# Fitting a minibinder to a nonpolar patch with a charged rim

How can a few helices cover a patch of valine, leucine, proline and alanine while also satisfying the charged side chains and exposed backbone around it? Burying nonpolar surface is favorable, but polar groups that lose their water need new partners. That is the problem posed by this site on a putative transcriptional regulator from an unclassified Microbacterium.

Target sequence: MSADTRIDPLDALLALEAALATEERDLRGVLNLGANDIVVLRLLLAAEQADALVRPSEISRTLAISTAATTALIDRLETRGYLARRPHESDRRSIRVTATIPDDSPIRAAFATSRAHRADALDGLLPEQSDAVASAFRRLSSAIAPGE

Starting minibinder, 67 residues: MSRRARRDRDAFLRARDEFLARKRDPSSSSRQRSAALYEYARAFNRLNRSLGSDGNFQDYREALLAA

In silico complex, binder last:
């Protein structure tokens, strides 16, 4: 849109939140997964892209659920073949969790499609524009999430 | 594997191929890609039901290998 169409960033944020909620609702229905399952699988697939492993405590914090509920969720997803526990290489009592969803599954297809759409939408931004957008998202995330 | 499960497996494989075709085709719209994705996911769920599975990837993999 041109500069003569002024968009309040807060209105744009509200519109984005609505779009994300709609996408998640559709994905839950299509993939036959619960809301917490979707959040965990997004977390694991994002960590996979970064060549990182995820602690159960990170899952508990992200979902704001108890340790017991986290264990039950991990057990359920592991039984279904969506994730696996791995011992930490330097501390075998410490475990990590990684996604085990097959590459050719609809679940990976859905998350990859979602990521591609986001990347395509942001393609073509000048470096300065991209930096400004990233900075704005970081500021919003810090303001909304509990501080460290 | 039952005759129903074999039909559901074949439908699942066709839906997967169609999704991949839409993904690779530059002329496909976002709507077309999403529709193909949704059919792919529905076919996956239907196959799992025919196998008596509750979304278990181990049962699903065994059915595909048995083909």
């Amino acid at each position: 849109m041109s500069a003569d169409t002024r968009i309040d960033p807060l209105d744009a944020l509200l519109a984005l939140e609505a779009a994300l909620a709609t996408e998640e609702r559709d994905l839950r229905g299509v993939l036959n997964l619960g809301a917490n399952d979707i959040v965990v699988l997004r977390l694991l697939l994002a960590a996979e892209q970064a060549d990182a492993l995820v602690r159960p405590s990170e899952i508990s914090r992200t979902l704001a659920i108890s340790t017991a509920a986290t264990t039950a969720l991990i057990d359920r997803l592991e039984t279904r073949g969506y994730l696996a526990r791995r011992p930490h290489e330097s501390d075998r009592r410490s475990i990590r969790v990684t996604a085990t969803i097959p590459d050719d599954s609809p679940i990976r297809a859905a998350f990859a499609t979602s990521r591609a759409h986001r990347a395509d939408a942001l393609d073509g931004l000048l470096p300065e524009q991209s930096d400004a957008v990233a900075s704005a998202f970081r500021r919003l995330s810090s303001a909304i999430a509990p501080g460290e | 594997m039952s005759r129903r499960a074999r039909r559901d497996r074949d439908a699942f494989l066709r839906a997967r191929d169609e999704f991949l075709a839409r993904k690779r085709d530059p002329s496909s719209s976002s709507r077309q890609r999403s529709a193909a994705l949704y059919e792919y996911a529905r076919a996956f769920n239907r196959l799992n039901r025919s196998l008596g599975s509750d979304g278990n990837f181990q049962d699903y993999r065994e059915a595909l290998l048995a083909a």

At the start, the binder's second helix lies against target Val30 and the stretch from Asp104 to His117. Its first helix reaches Asp104, Pro106 and Ala109, and its third meets the loop around Tyr82. Every structure and every change in binding described here is computed, and none is measured. Each trial is compared with the current lead, the best design up to that point.

## Trial 1

What happens with G55P, in the loop before helix 3, and Y60W, within that helix?

Prediction: The variant ranks lower. Binder Gly55 only grazes target Arg80 and Tyr82, as Tyr60 does target Asp104, and the edited binder cannot be placed reliably. Proline may forbid a turn that glycine allows, though the larger ring could also be responsible.

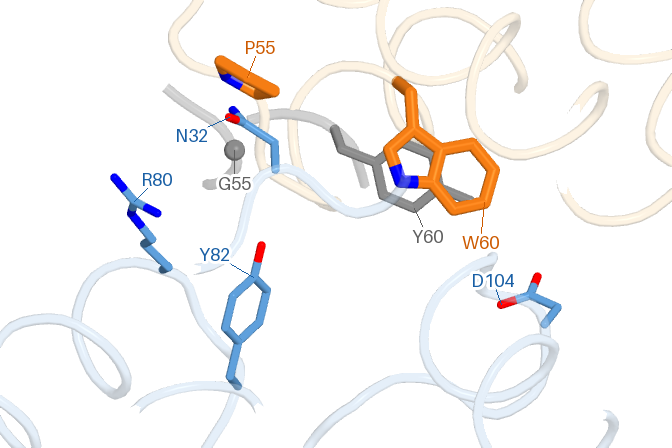
G55P and Y60W near target Arg80, Tyr82 and Asp104, with old side chains gray, new ones orange and target residues blue. In every panel, a dashed line is a polar contact in that particular model; the text counts only contacts that most of the models share.

## Trial 2

How does helix 3 respond to N56Q and R61M?

Prediction: Predicted affinity falls sharply, and the pose becomes uncertain. Binder Asn56 has only faint contact with target Thr79 and Arg80, and binder Arg61 with Pro102, too little to explain the loss.

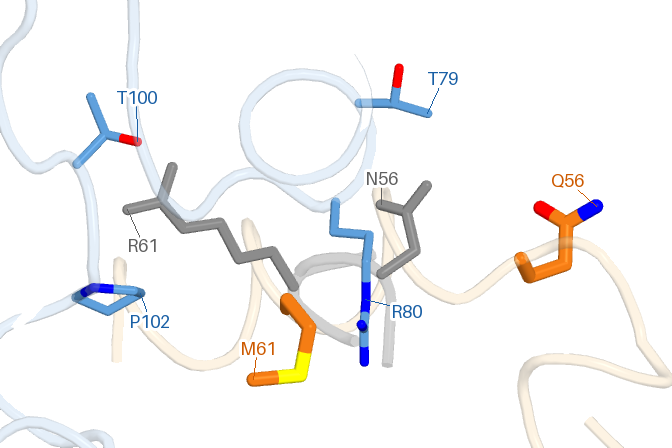
N56Q and R61M overlaid on the earlier pose, with target Thr79, Arg80, Thr100 and Pro102.

## Trial 3

What about F12T in helix 1, with the charge reversal R61E?

Prediction: The predicted effect is negative, with no dependable pose. Threonine removes the ring that binder Phe12 rests on target Pro106, and glutamate changes the charge beside target Pro102. Either could matter.

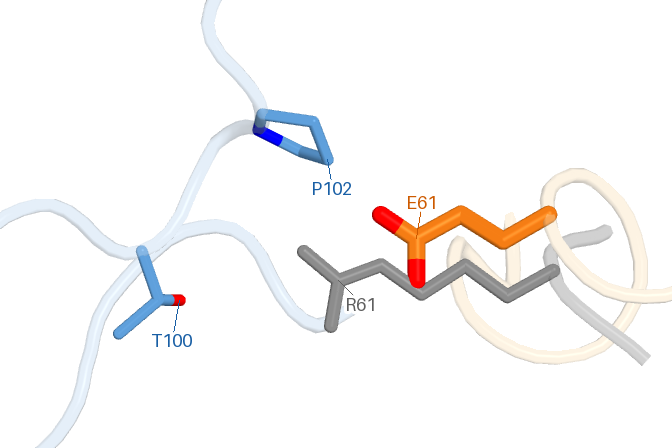
R61E beside target Thr100 and Pro102.

## Trial 4

What does A41E do by itself in helix 2?

Prediction: It ranks far lower. Binder Ala41 sits against target Val30, whereas the glutamate variant finds no clear placement. This nonpolar spot probably offers neither room for a longer side chain nor compensation for burying its charge.

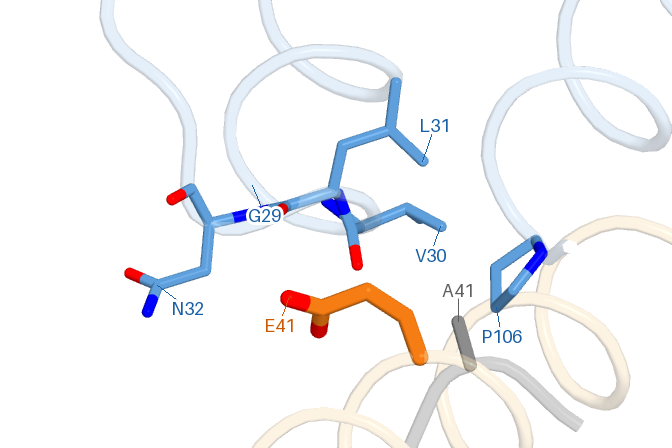
A41E among target Val30, Leu31, Asn32 and Pro106.

## Trial 5

Suppose D54L, at the end of helix 2, accompanies F57M in helix 3. What follows?

Prediction: The rank is about the same, so neither edit is kept. Binder position 54 loses its backbone hydrogen bond to target Arg80. Met57 preserves the phenylalanine's backbone bond to that arginine but gives up packing against target Ile101, Ser105 and Ile107. New hydrogen bonds, from binder Gly55 to target Tyr82 and binder Arg61 to target Thr100, may compensate.

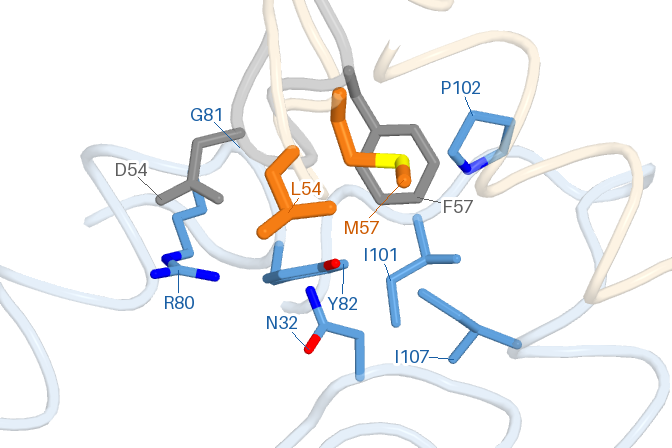
D54L and F57M with target Arg80, Gly81, Tyr82 and Pro102.

## Trial 6

How do R16M in helix 1 and L37F in helix 2 fare?

Prediction: A large fall in predicted affinity follows, and no convincing complex emerges. Methionine cannot reproduce the salt bridge from binder Arg16 to target Asp104. Phenylalanine may also be too bulky where Leu37 fits against target Ala109, Ala110 and Thr113.

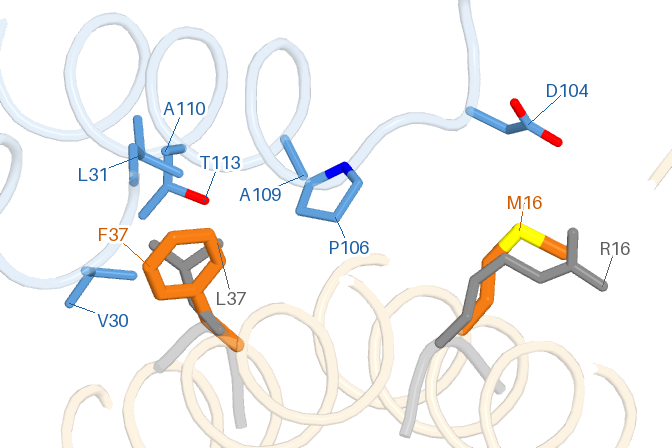
R16M and L37F with target Asp104, Ala109, Ala110 and Thr113.

## Trial 7

What comes of S34T in helix 2 together with R61L?

Prediction: The pair ranks much lower, without a settled pose. Binder Ser34 merely brushes target His117, and Arg61 target Pro102, so contacts explain little. Still, each variant lacking Arg61 has lost ground so far.

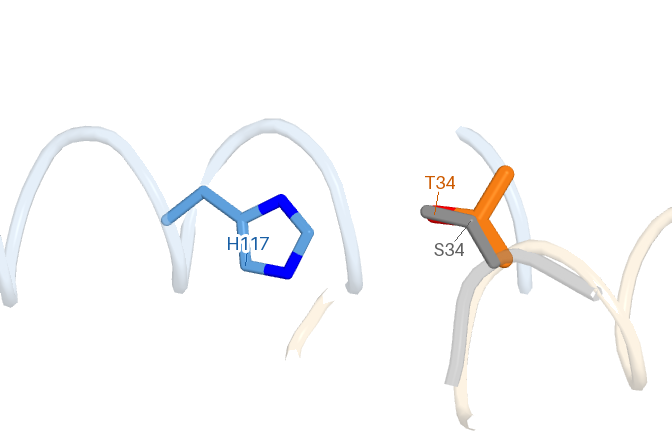
S34T overlaid on the earlier pose, near target His117.

## Trial 8

Where do L20R in helix 1 and Y40W in helix 2 leave the design?

Prediction: Predicted affinity rises, and both edits enter the current lead. Binder Trp40 trades tyrosine's hydrogen bond to the target Asp104 backbone for packing against that residue, while still covering Ser105, Pro106 and Ala109. Binder Arg20 just reaches Asp104, where leucine had no lasting contact, and Phe12 leaves target Pro106. The broader ring, the positive charge near an aspartate, or both may help.

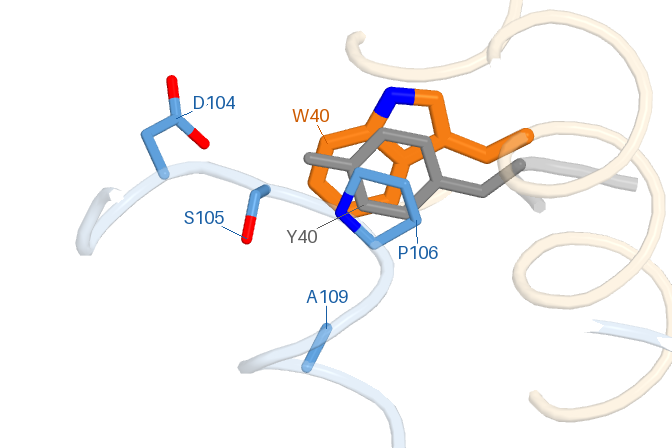
Y40W against target Asp104, Ser105, Pro106 and Ala109.

## Trial 9

What if two arginines are replaced at once, through R16Y and R61L?

Prediction: The predicted effect is strongly negative, and the placement is unreliable. In the current lead, binder Arg16 and Arg61 only skim target Asp104 and Pro102, respectively. Their charges may matter more than these light contacts suggest.

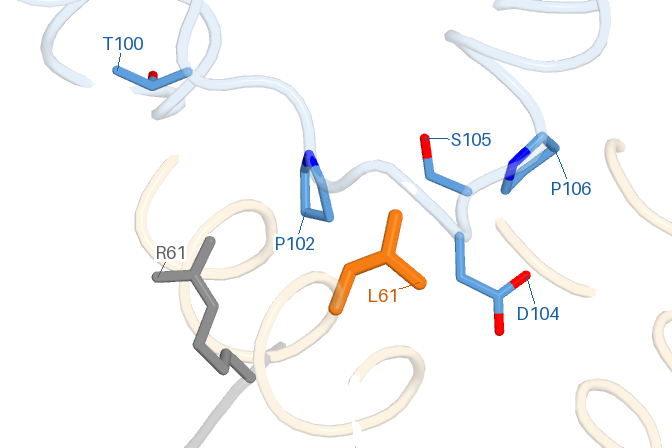
R61L overlaid on the earlier pose, near target Thr100, Pro102 and Asp104.

## Trial 10

How does helix 2 take the opposite charges of Y38K and N45E?

Prediction: This variant ranks higher and becomes the current lead. Binder Lys38 lies against target Val30, as tyrosine did. Binder position 45 exchanges a hydrogen bond to the Val30 backbone for a salt bridge with target Arg80, plus hydrogen bonding and packing with Tyr82. That pairing suits a carboxylate and plausibly contributes, although neither edit is tested alone.

The pose also shifts. Binder Leu37 meets target Val30, binder Ala41 moves from Val30 to Leu31, and binder Phe44 replaces Phe57 against Tyr82. Binder Asp54 loses its backbone bond to target Arg80.

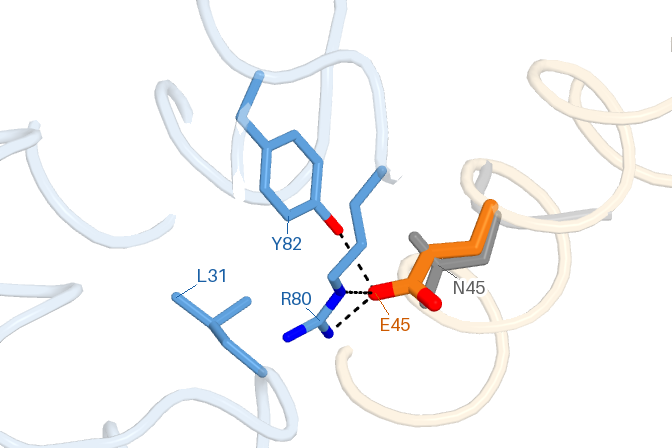
N45E with target Leu31, Arg80 and Tyr82, the old binder overlaid on the new pose.

## Trial 11

What do F57Y and L65V do in helix 3?

Prediction: Predicted affinity is essentially unchanged, and the current lead stands. Binder Phe57 now only grazes target Glu78, while Tyr57 reaches target Thr100, Ile101 and Pro102 and hydrogen bonds to the Ile101 backbone. Binder Phe44 loses contact with target Ser105, perhaps offsetting this. Neither side chain at binder position 65 engages steadily.

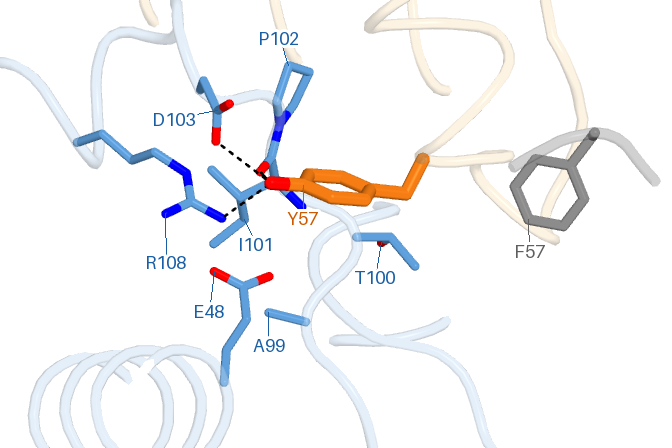
F57Y near target Thr100, Ile101 and Pro102, the old binder overlaid on the new pose.

## Trial 12

What results when the reversion K38Y is paired with W40M?

Prediction: Predicted affinity falls steeply, leaving no trustworthy pose. Binder Lys38 had contacted target Val30, and Trp40 had covered target Asp104 through Pro106 and Ala109. Since earlier leads accommodate Tyr38, losing the flat ring at 40 is the likelier cause, though this is not isolated.

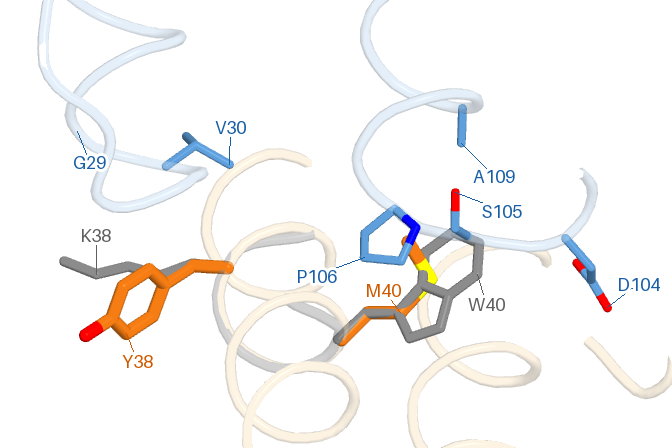
K38Y and W40M overlaid on the earlier pose, with target Val30, Asp104, Pro106 and Ala109.

## Trial 13

How about G52R, late in helix 2, combined with F57L?

Prediction: The predicted effect is positive, and both edits are carried forward. Unlike glycine, binder Arg52 reaches target Thr79, resting against it and hydrogen bonding to its backbone. Leu57 makes no steady contact, giving up phenylalanine's slight touch on target Glu78. Arginine's reach may explain the gain, but the smaller residue at 57 could contribute.

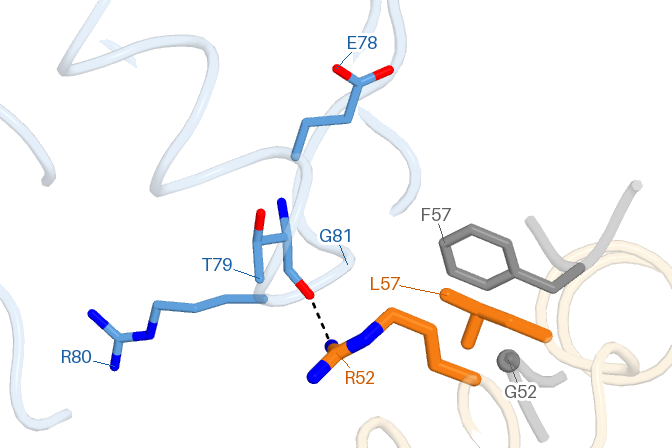
G52R and F57L beside target Glu78, Thr79, Arg80 and Gly81.

## Trial 14

What is the effect of L37K with R61N?

Prediction: The design ranks far lower, and its pose is unresolved. Binder Leu37 nestles among target Val30, Pro106 and Ala110, probably a poor home for lysine's charge. Replacing Arg61, which lightly touches target Thr100 through Pro102, may add to the cost.

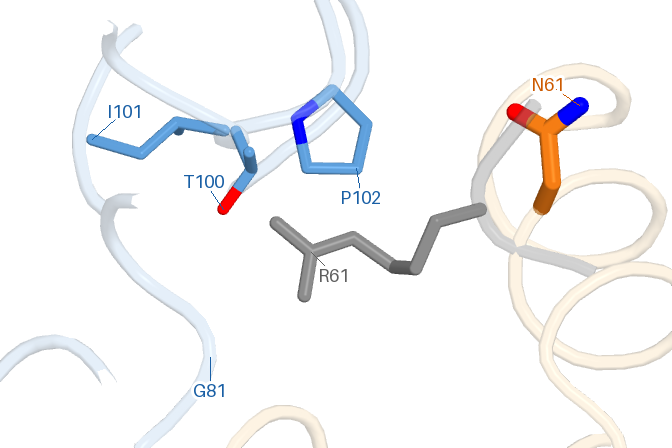
R61N overlaid on the earlier pose, near target Gly81, Thr100, Ile101 and Pro102.

## Trial 15

What does N56I do alone, at the start of helix 3?

Prediction: Predicted affinity rises, so Ile56 joins the current lead. Neither asparagine nor isoleucine holds a target contact here. Further along the helix, however, binder Glu62 gains a salt bridge with target Arg86, and binder Leu65 settles against target Thr100. The effect seems indirect, perhaps through the seating of helix 3.

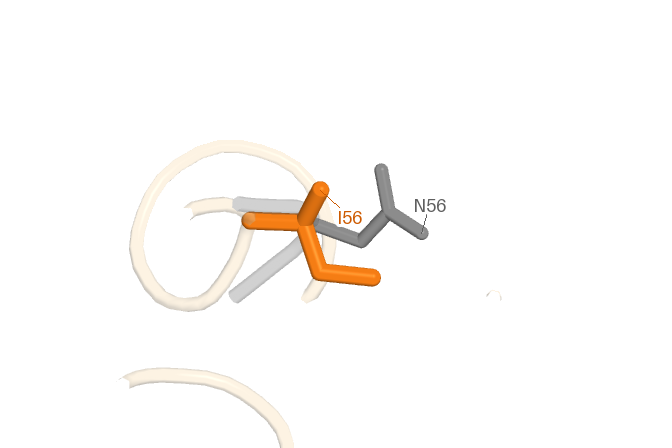
N56I, with no target residue close enough to be drawn.

## Trial 16

What happens on adding arginines through A21R in helix 1 and S34R in helix 2?

Prediction: The predicted effect is roughly neutral, and neither edit is kept. Binder position 21 stays off the target, while Arg34 brushes target Asp26 as well as Val30, which serine already grazed. The new contacts of binder Glu62 and Leu65 disappear, cautioning against treating them as essential.

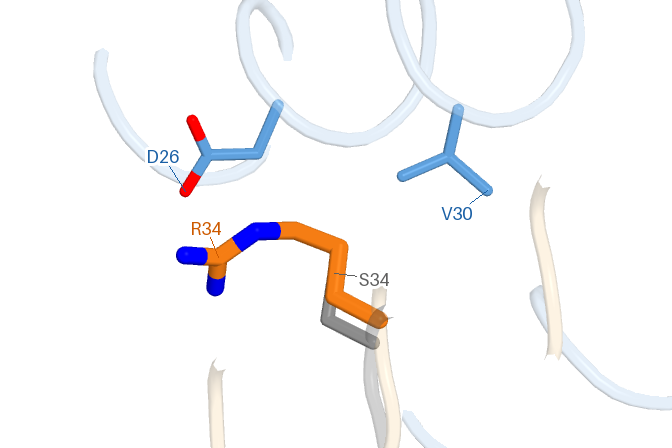
S34R near target Asp26 and Val30.

## Trial 17

How does L37P fare on its own?

Prediction: It ranks much lower. Binder Pro37 retains leucine's contacts with target Val30 and Pro106 but loses Ala110. Proline has less reach and no backbone NH, so it probably disturbs helix 2 as well as the packing.

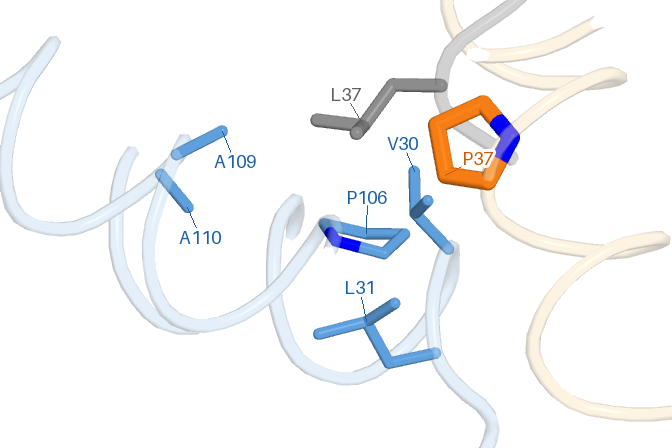
L37P among target Val30, Pro106 and Ala110.

## Trial 18

What does S34R do without a second edit?

Prediction: Predicted affinity holds about level, and the current lead keeps serine. Binder Arg34 turns a glancing contact with target Val30 into real packing, but extra contact at this edge apparently adds little.

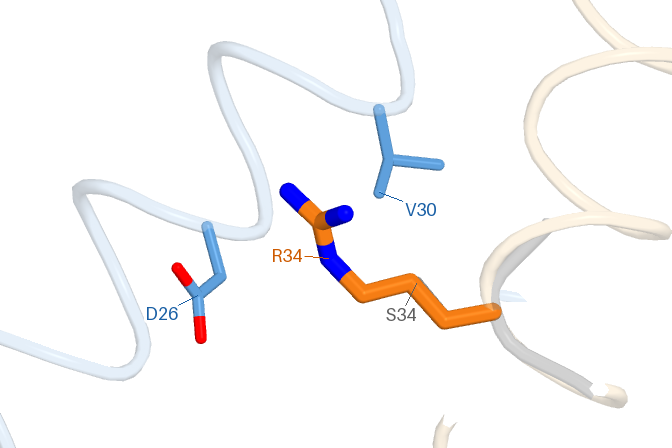
S34R beside target Asp26 and Val30.

## Trial 19

What follows from R16Y together with L57A?

Prediction: Predicted affinity falls a long way, with no reliable placement. Binder Arg16 lies against target Asp104 and forms a salt bridge that tyrosine cannot supply. Binder Leu57 only skims target Glu78, Thr79 and Gly81, so the lost arginine is the more evident suspect, though alanine could weaken the binder's own packing.

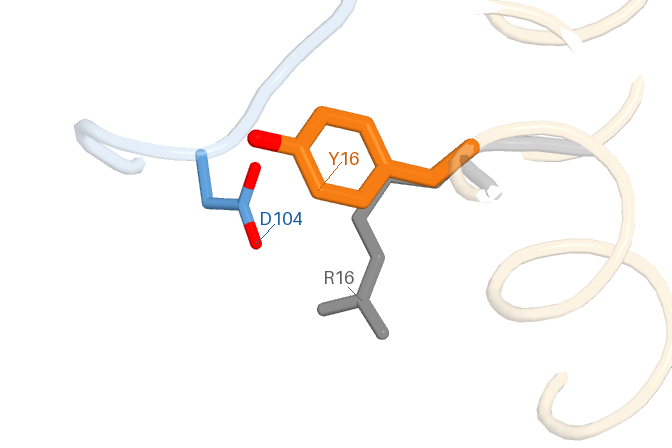
R16Y overlaid on the earlier pose, beside target Asp104.

## What this target wants

The best design is that of trial 15, carrying L20R, Y38K, Y40W, N45E, G52R, N56I and F57L. It ranks far higher than the start, and its interface is predicted with confidence.

Final sequence: MSRRARRDRDAFLRARDEFRARKRDPSSSSRQRSAALKEWARAFERLNRSLRSDGILQDYREALLAA

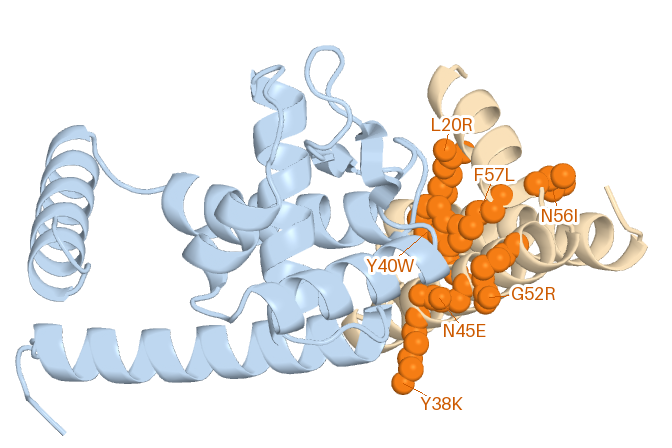
The whole final complex, with the target pale blue, the binder pale orange and side chains that differ from the start as orange spheres.

The predictions favor a nonpolar face on binder helix 2. It has leucine at 37 against target Val30, Pro106 and Ala110, a broad aromatic ring at 40 over target Asp104 through Pro106, and a small residue at 41 against target Leu31 and Pro106. Binder Phe44, never edited, extends this face to target Tyr82, Pro102 and Ile107.

Around that core, they favor complementary polar groups. Binder Arg16 and Arg20 pair with target Asp104, binder Glu45 with target Arg80 and Tyr82, and binder Glu62 with target Arg86. Binder Arg52 reaches target Thr79, while binder Arg61 hydrogen bonds to the target backbone at Gly81 and Thr100. Most of the evidence comes from paired edits, so individual contributions remain inferences. Isoleucine at binder position 56 helps on its own, without steady target contact.

The predictions argue most directly against glutamate at binder position 41 and proline at 37. They also disfavor every variant that replaces Arg16, Leu37 or Arg61, while added contacts at positions 34 and 57 bring no clear gain in predicted affinity.